The target is a DUF718 domain protein from Pezizomycotina: MMSPDTEPKPKAARRIAQIVKLKPEFLEKYKEVHAAVWPEVLQQIKACNIEDYSIYHDPSSSVLFATFKYVGFDFEGDMERMRENPRVREWWAMTDGFQESLVPGAKDSESGNPPWWKELEEVFYLA

The starting binder is a nanobody, numbered sequentially along the chain: QVQLVESGGGLVRTGGSLRLSCAASGSTSNIIARKWYRQAPGLQREWIATIFRDGQAVYASSVEGRFTGSRENEETVYLYLNNLEPEDTAVYYCEVQLRTGEDDYWGQGTQVTVSS

Folding the sequences together gives this model.
């Protein structure tokens, strides 16, 4: 008799990397607000299946590098749920003010078309 | 606790200007920014500006270029509303952003009404 169940497969992971410019005069404010991100924003990020979220800053280029793993099943749907949260939209509106998009035609994070953060191609990965 | 008092609202014609004031008192040492929101009847509140301790500010796209925030001193910030339109009609609220990430302290609000 075959086993009545197969174990569920691990969630597929998508690795995302993105960049945006940080306005240099806002560096300390950027760090200060990210030292205590609003609980509602943190909760929404987790609820949307985002893990290992890191943001790095290169002072010489003024670039912010964000990386995260998406471990859910409906990326587009989860990103829409993120956009529907008014506290997330408020957070983005504030952080957009610290930043300059590298994407031609980008207006803000909320509209997202074209995206505010420039997506990067993964060229190597080792688990 | 922090206590906030908004003032300066009123009735103006389209194209007019107002200056809103937010005065904070109480335990203010953990405040890193002052925030302005507005709420029109039947709508969700809308963030419109954040004014940091050094006077720098960031704005929602809906008001950028027309509204200007400034810090008078440690207790008081202003929001200058210029080129007002009927869509700017709302109750305007001040809130603090604490270093801890909490921001639940609200004033009573001040009504801004823009007539066509």
């Amino acid at each position: 008799m075959m086993s009545p169940d197969t174990e569920p497969k691990p969630k597929a992971a998508r690795r995302i990397a993105q960049i945006v410019k940080l306005k240099p005069e806002f560096l300390e404010k950027y760090k200060e607000v990210h030292a205590a991100v609003w609980p509602e924003v943190l909760q929404q990020i987790k609820a949307c299946n985002i893990e290992d979220y890191s943001i790095y800053h290169d002072p010489s280029s003024s670039v912010l590098f964000a990386t995260f793993k998406y471990v859910g099943f409906d990326f587009e749907g989860d990103m829409e749920r993120m956009r529907e949260n008014p506290r997330v939209r408020e957070w983005w509106a504030m952080t957009d003010g610290f930043q300059e998009s590298l994407v031609p035609g980008a207006k803000d994070s909320e509209s997202g078309n074209p995206p505010w953060w420039k997506e990067l191609e993964e060229v190597f990965y080792l688990a | 606790q922090v206590q906030l008092v908004e003032s300066g609202g009123g009735l103006v014609r389209t194209g007019g200007s107002l200056r809103l004031s937010c005065a904070a008192s109480g335990s203010t040492s953990n405040i890193i920014a002052r925030k302005w929101y507005r709420q029109a009847p039947g709508l969700q509140r809308e963030w419109i500006a954040t004014i940091f301790r050094d006077g720098q500010a960031v704005y929602a796209s809906s008001v950028e270029g027309r509204f200007t925030g400034s810090r008078e001193n440690e207790e008081t910030v202003y929001l200058y509303l210029n080129n007002l339109e009927p869509e700017d009609t709302a109750v305007y609220y001040c809130e603090v952003q604490l270093r801890t990430g909490e921001d639940d302290y609200w004033g009573q609000g001040t009504q801004v009404t823009v007539s066509s």

All structures and effects described here come from a prediction model rather than measurement, and real binding may differ.

## Mutant 1

According to the prediction, K35R + V58I + G101N made the binder much worse at holding the target than the starting design, which served as the first template. In the template, CDR1's K35 formed a salt bridge with target E90, CDR2's V58 sat against target F26, M94, G97 and F98, and CDR3's G101 grazed target A36, W38 and P39. The mutant could not be placed reliably. All three side chains grew, so crowding was a possible cause.

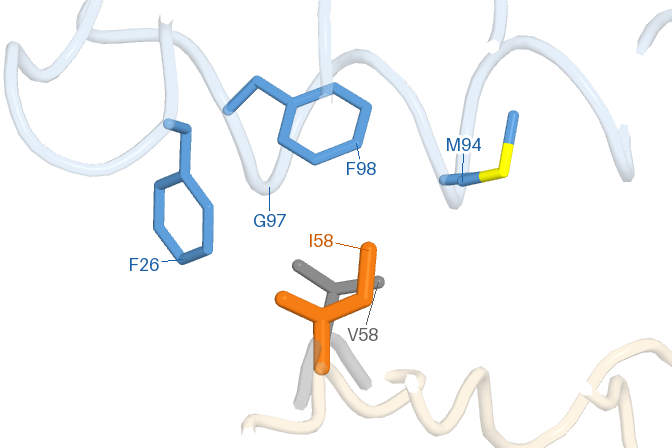
V58I beside target F26, M94, G97 and F98, with the old side chain gray, the new one orange and target residues blue. The close-ups each come from a single predicted structure, whose polar contacts are dashed; some don't hold up in repeat predictions, and the text doesn't count them.

## Mutant 2

The R99D + G101N variant was predicted to bind far worse than the template, with no dependable binding mode. Binder R99, in CDR3, had formed a salt bridge with target E32. Aspartate would turn that attraction into repulsion, although the second loss of glycine at binder position 101 could also have been responsible.

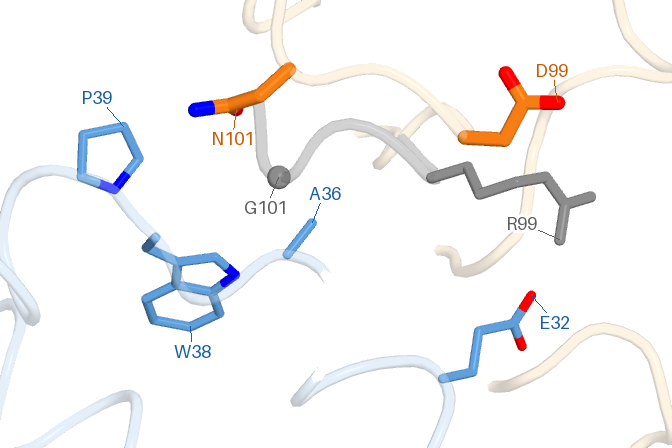
R99D and G101N overlaid on the template's pose, near target E32, A36, W38 and P39.

## Mutant 3

In the model, F52L + D103T appeared to compromise binding severely. F52, in CDR2, had rested against target K29 and F98, while D103, in CDR3, paired with target R87 but also lay near the negative target E90. Leucine gave up a broad aromatic face and threonine gave up the charge. The mutant had no trustworthy pose to show which mattered more.

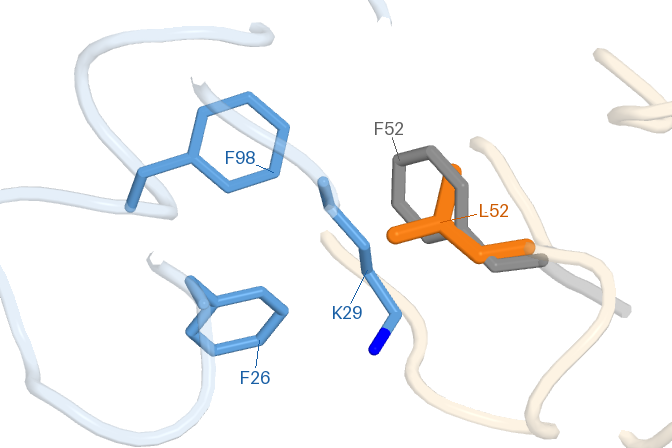
F52L overlaid on the template's pose, near target F26, K29 and F98.

## Mutant 4

A57P + V58I was a large predicted loss for binding and left the complex poorly defined. Binder A57 had only brushed target F26, but proline restricts the backbone and could have displaced its well-packed neighbor in CDR2. Alternatively, the extra carbon of isoleucine may not have fitted where binder V58 met target F26, M94, G97 and F98.

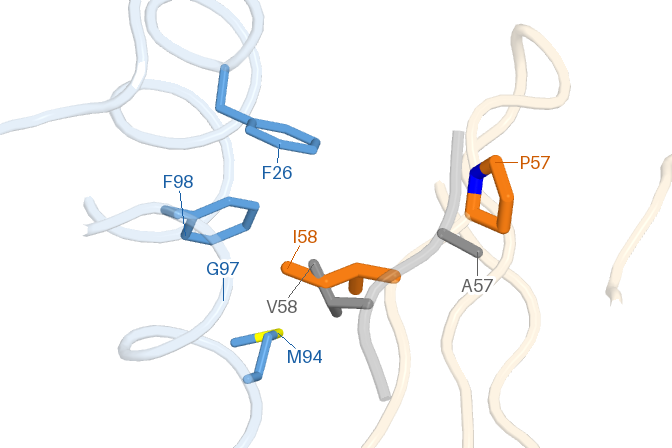
A57P and V58I with target F26, M94, G97 and F98.

## Mutant 5

Bearing K35P + D103Q, the binder was expected to bind the target more strongly. Each old residue had made a salt bridge while also sitting near a like charge: binder K35 paired with target E90 but lay close to target R87, and binder D103 did the reverse. P35 made no consistent target contact, whereas Q103 lay against target W38 and hydrogen-bonded to R87. Removing both charges may have relieved the repulsion while keeping a polar link.

Elsewhere, binder Q44 gained a hydrogen bond to target R89, F52 reached target V33, and Q56 traded its hydrogen bond to target K29 for one to the E25 backbone. Binder I32 lost its contact with target E32, and binder Y37 its hydrogen bond to E90. This mutant became the template.

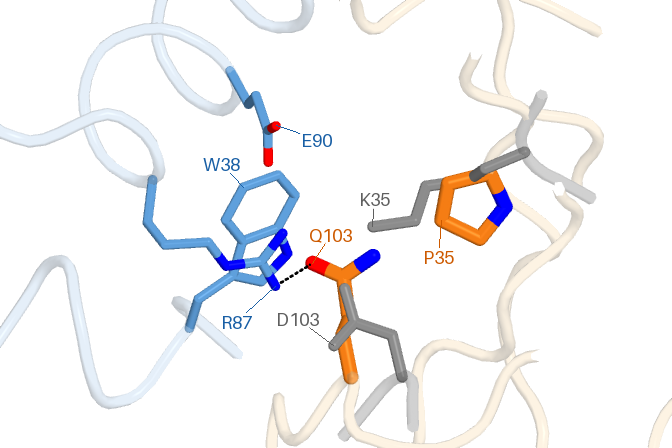
K35P and D103Q with target W38, R87 and E90.

## Mutant 6

The prediction had A57L + V58I + R99A making the binder far worse at holding the target, with no convincing placement. In the new template, binder A57 and R99 only skimmed target F26 and A36, respectively, while V58 was seated against target F26, G97 and F98. V58I had now appeared in three unsuccessful mutants, suggesting a snug site, though it was never tested alone.

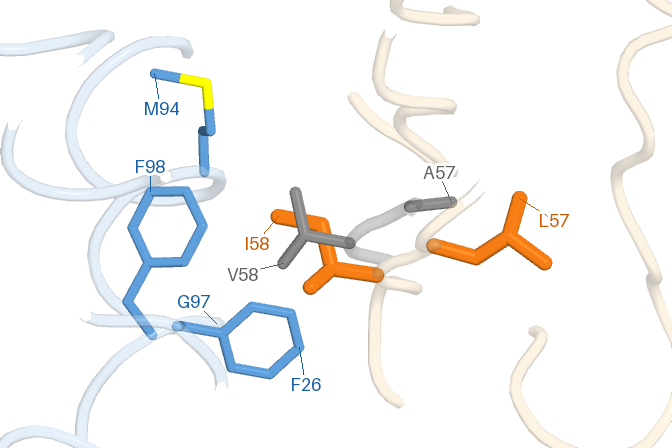
A57L and V58I with target F26, M94, G97 and F98.

## Mutant 7

According to the prediction, the Q97Y + R99I + Q103D variant bound better than the template. Binder Q97, in CDR3, had offered a hydrogen bond to the backbone of target A36. Tyrosine hydrogen-bonded to the backbones of both V33 and A36 and nestled against target V33, A36, W38 and M94. A ring tipped with a hydroxyl suits a greasy patch that has exposed backbone beside it.

Binder I99 remained peripheral, and D103 exchanged the W38 contact and R87 hydrogen bond for a salt bridge with R87. Binder I32 regained target E32, and Q56 its hydrogen bond to target K29. The tyrosine seemed the likeliest contributor, but all three mutations went into the template together.

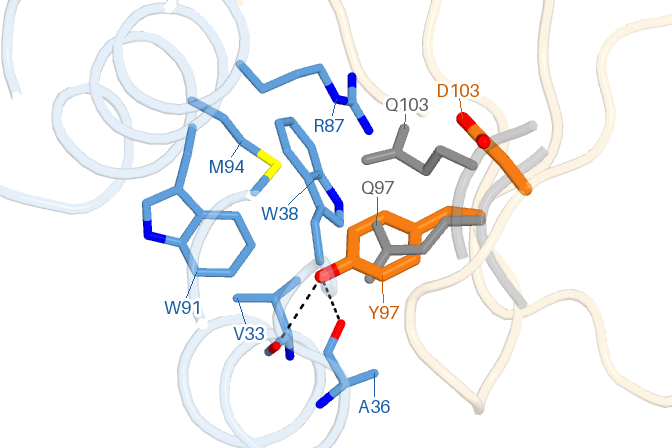
Q97Y and Q103D with target V33, A36, W38, R87, W91 and M94.

## Mutant 8

T50K + Y97M + E102M appeared to weaken predicted binding sharply, and no reliable complex emerged. Methionine could supply neither the ring nor the backbone hydrogen bonds of binder Y97. In CDR2, lysine put a long, charged side chain where T50 had grazed the nonpolar target M94, and CDR3's E102 had leaned on target P39. Any of these changes could have contributed.

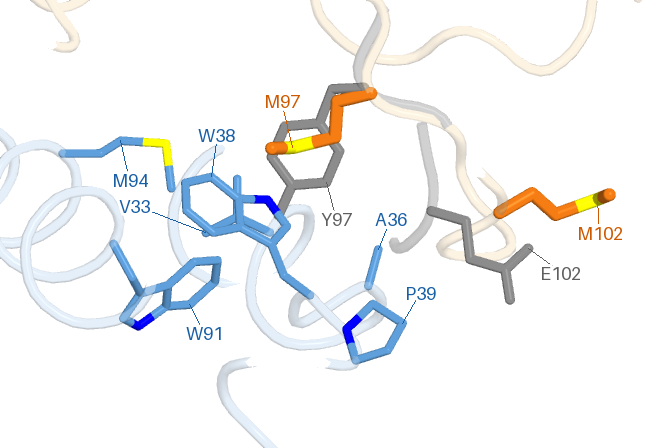
Y97M and E102M overlaid on the template's pose, near target V33, A36, W38, P39, W91 and M94.

## Mutant 9

F52L + I99P was a heavy loss for modelled binding, leaving the pose uncertain. Binder F52 had spanned target K29, V33 and F98, a surface leucine would probably cover less fully. Binder I99 had hardly reached target A35 and A36, but proline there might have bent CDR3 and disturbed the nearby Y97.

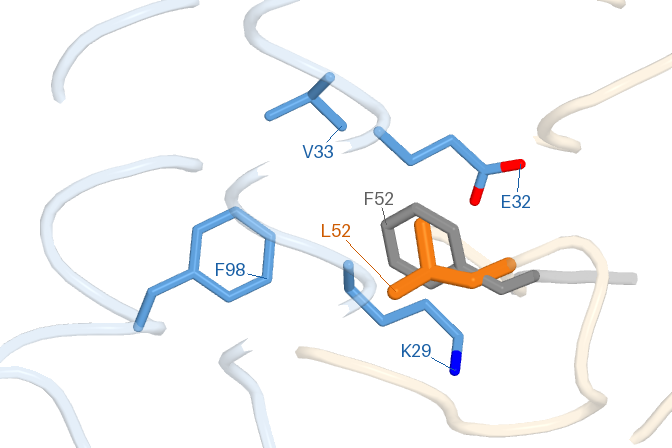
F52L overlaid on the template's pose, near target K29, E32, V33 and F98.

## Mutant 10

With I32Y + F52V, the binder was predicted to bind much less strongly, and it docked differently. CDR1's I32 had contacted target E32, whereas Y32 lay on target A36 and P39. Binder V52 merely brushed target A35, having left the K29, V33 and F98 patch. A bulkier residue at one position and a smaller one at the other probably made the original fit hard to maintain.

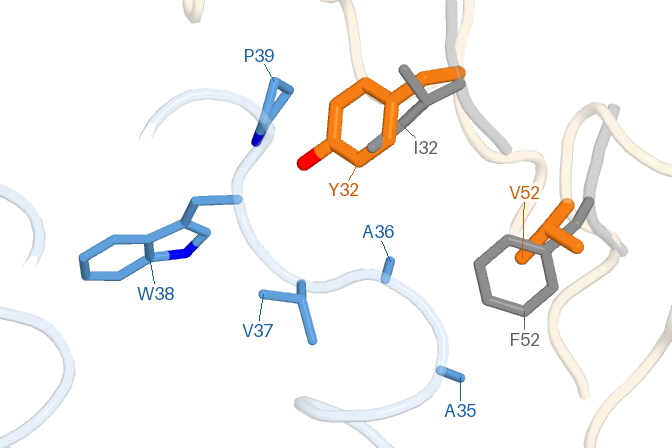
I32Y and F52V near target A35, A36, V37, W38 and P39, with the old binder overlaid on the new pose.

## Mutant 11

By the model's estimate, I99F + D103Q made the binder better at holding the target. Binder F99 only grazed target A35 and A36, just as isoleucine had. Q103 gave up the salt bridge to target R87 and settled against target W38, whose flat ring can accommodate a neutral amide. Since mutant 7 had improved while making the opposite swap at 103, the contacts did not clearly explain the gain. Both mutations were carried into the template.

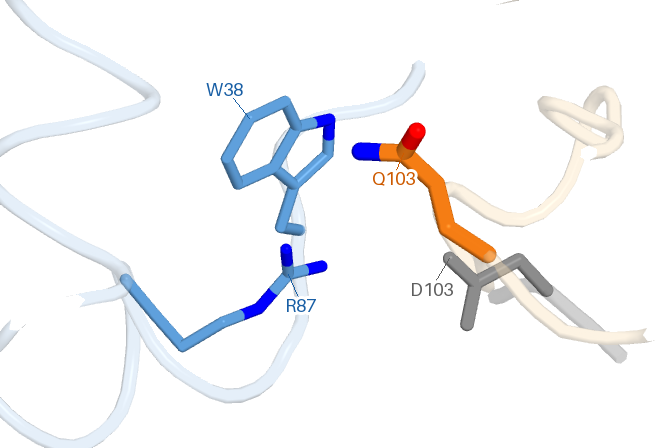
D103Q with target W38 and R87.

## Mutant 12

The Y97E + T100D + Q103D variant was computed to bind far worse than the template and had no well-supported pose. It placed three acids in CDR3, where Y97 had covered target V33, A36, W38 and M94, T100 had skimmed target A36 and V37, and Q103 had met W38. Aspartate at 103 had been tolerated before, so suspicion fell more on the other two, especially a charge in the tyrosine's nonpolar site.

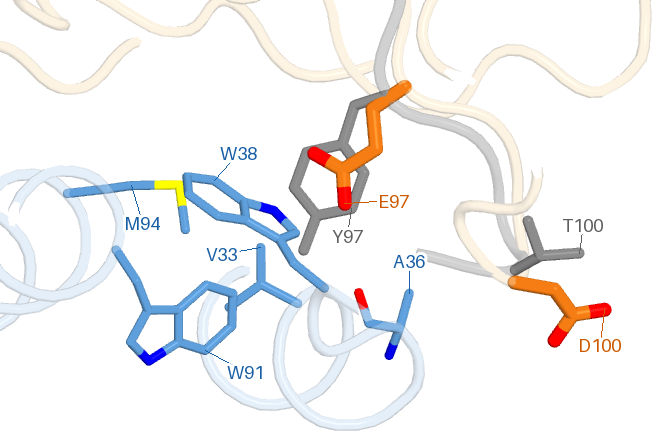
Y97E and T100D overlaid on the template's pose, near target V33, A36, W38, W91 and M94.

## Mutant 13

In the prediction, F52L + F99I + G101S appeared to undermine binding badly, and the binder could not be positioned with confidence. Isoleucine at 99 had worked in an earlier template. Likelier causes were the loss of binder F52's ring from target K29, V33 and F98, or a side chain at binder 101, where glycine passed close to target residues 36 to 39.

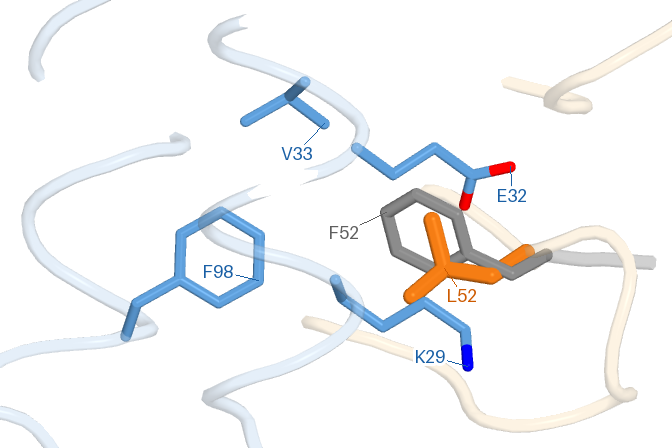
F52L overlaid on the template's pose, near target K29, E32, V33 and F98.

## Mutant 14

I32F + T50M + Q103Y was a major loss for predicted binding, although each new side chain found contacts. Binder F32 added target V33 to the existing E32 contact, M50 pressed more firmly on target M94, and Y103 left target W38 to lie against target E40 and R87, hydrogen-bonding to E40.

However, the pose shifted. Binder F52 lost target V33 and picked up M94, Q44 lost its hydrogen bond to target R89, and R45 no longer rested on target E90. The added bulk may have levered the binder out of a better overall fit.

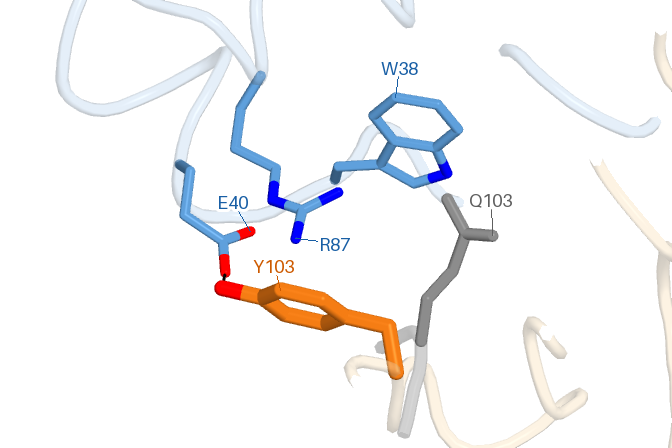
Q103Y with target W38, E40 and R87.

## Mutant 15

Carrying Y97F + G101L, the binder was expected to bind far less strongly. Binder F97 kept the tyrosine's nonpolar contacts and added target W91, but without the hydroxyl, both hydrogen bonds to the target's V33 and A36 backbone were gone. Binder L101 pressed on target A36 and P39, which glycine had only grazed.

Binder E95 gained a salt bridge with target R87, while R45 and W47 stopped packing against target E90. The result suggested that the hydroxyl mattered, though the leucine could equally have done the damage.

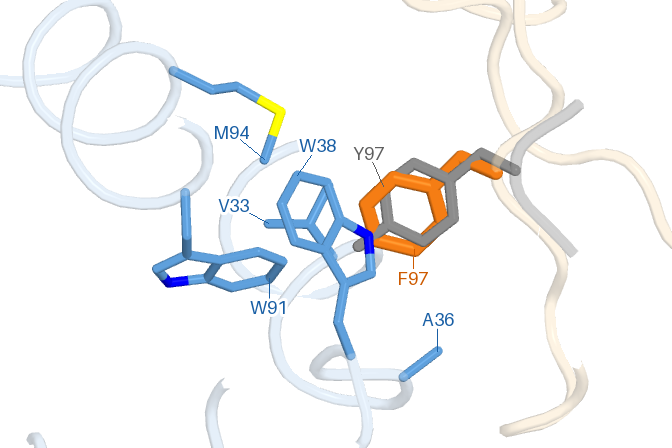
Y97F with target V33, A36, W38, W91 and M94.

## Mutant 16

According to the prediction, Q56E + E102A left the binder much worse at holding the target, without a credible pose. CDR2's Q56 had lain against target F26 and K29 and hydrogen-bonded to K29 and the E25 backbone. Glutamate might pair with the lysine, but it cannot normally donate a hydrogen bond and would bring a like charge near target E25. Binder E102 had only brushed target P39, making it the less obvious suspect.

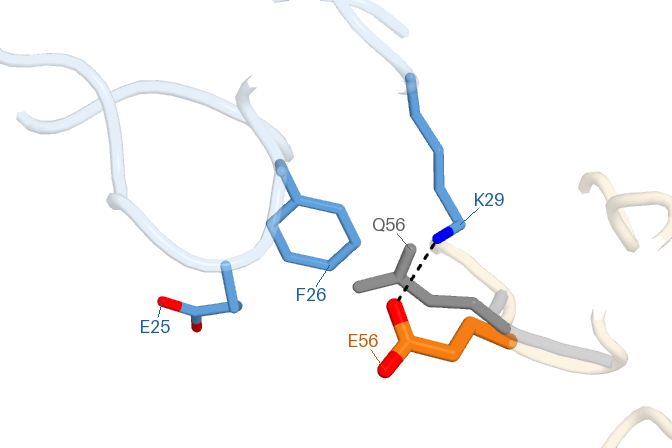
Q56E with target E25, F26 and K29.

## Mutant 17

The F52P + T100A variant was predicted to bind much worse than the template, and its placement was unresolved. Proline removed the binder's ring from target K29, V33 and F98 and could also have distorted CDR2. Binder T100 had made only glancing contact with target A36 and V37, so position 52 was the more plausible cause.

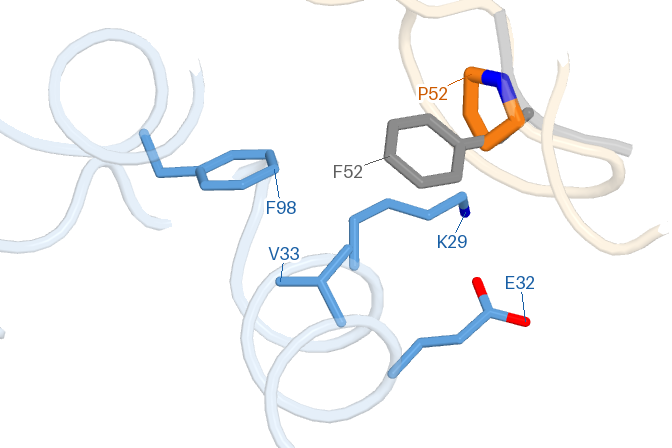
F52P overlaid on the template's pose, near target K29, E32, V33 and F98.

## What the target wants

The best design was mutant 11, which differed from the start by K35P + Q97Y + R99F + D103Q and had far better predicted binding and a confidently modelled interface: QVQLVESGGGLVRTGGSLRLSCAASGSTSNIIARPWYRQAPGLQREWIATIFRDGQAVYASSVEGRFTGSRENEETVYLYLNNLEPEDTAVYYCEVYLFTGEQDYWGQGTQVTVSS

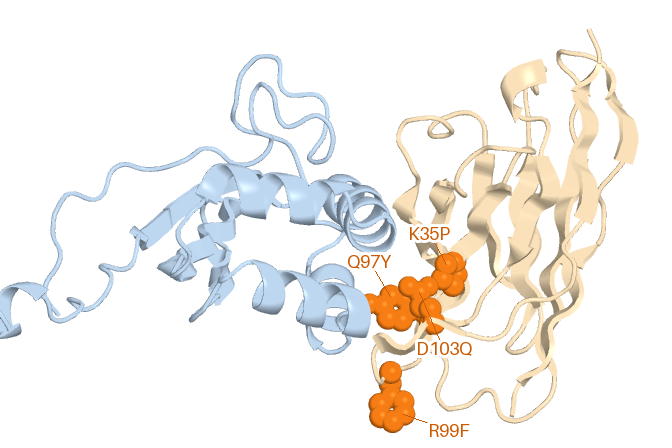
The whole final complex, with the target pale blue, the binder pale orange and side chains that differ from the start as orange spheres.

The predictions favored tyrosine at binder position 97, with its ring against target V33, A36, W38 and M94 and hydrogen bonds to the backbone. In CDR2, they favored aromatic F52 on target K29, V33 and F98, compact V58 on target F26, G97 and F98, an amide at 56 for the target's E25 backbone and K29, and acidic D54 paired with K29.

The framework also carried part of the modelled interface. Binder W47 covered target E90, A93 and M94, Y37 and R45 met E90, the latter through a salt bridge, and Q44 hydrogen-bonded to target R89. In CDR1, I32 rested on target E32. Near the target's R87 and E90, the best design had neutral residues at binder 35 and 103, with Q103 against target W38, though aspartate was also workable there. Binder position 99 was peripheral and accepted isoleucine or phenylalanine.

The predictions argued against replacing binder F52 or Y97, enlarging V58 or G101, making 56 acidic, or adding bulk at 32 and 50. Every mutant combined several mutations, so these preferences remain inferences, best supported at 52, 58, 97 and 101, where the pattern recurred with different accompanying mutations.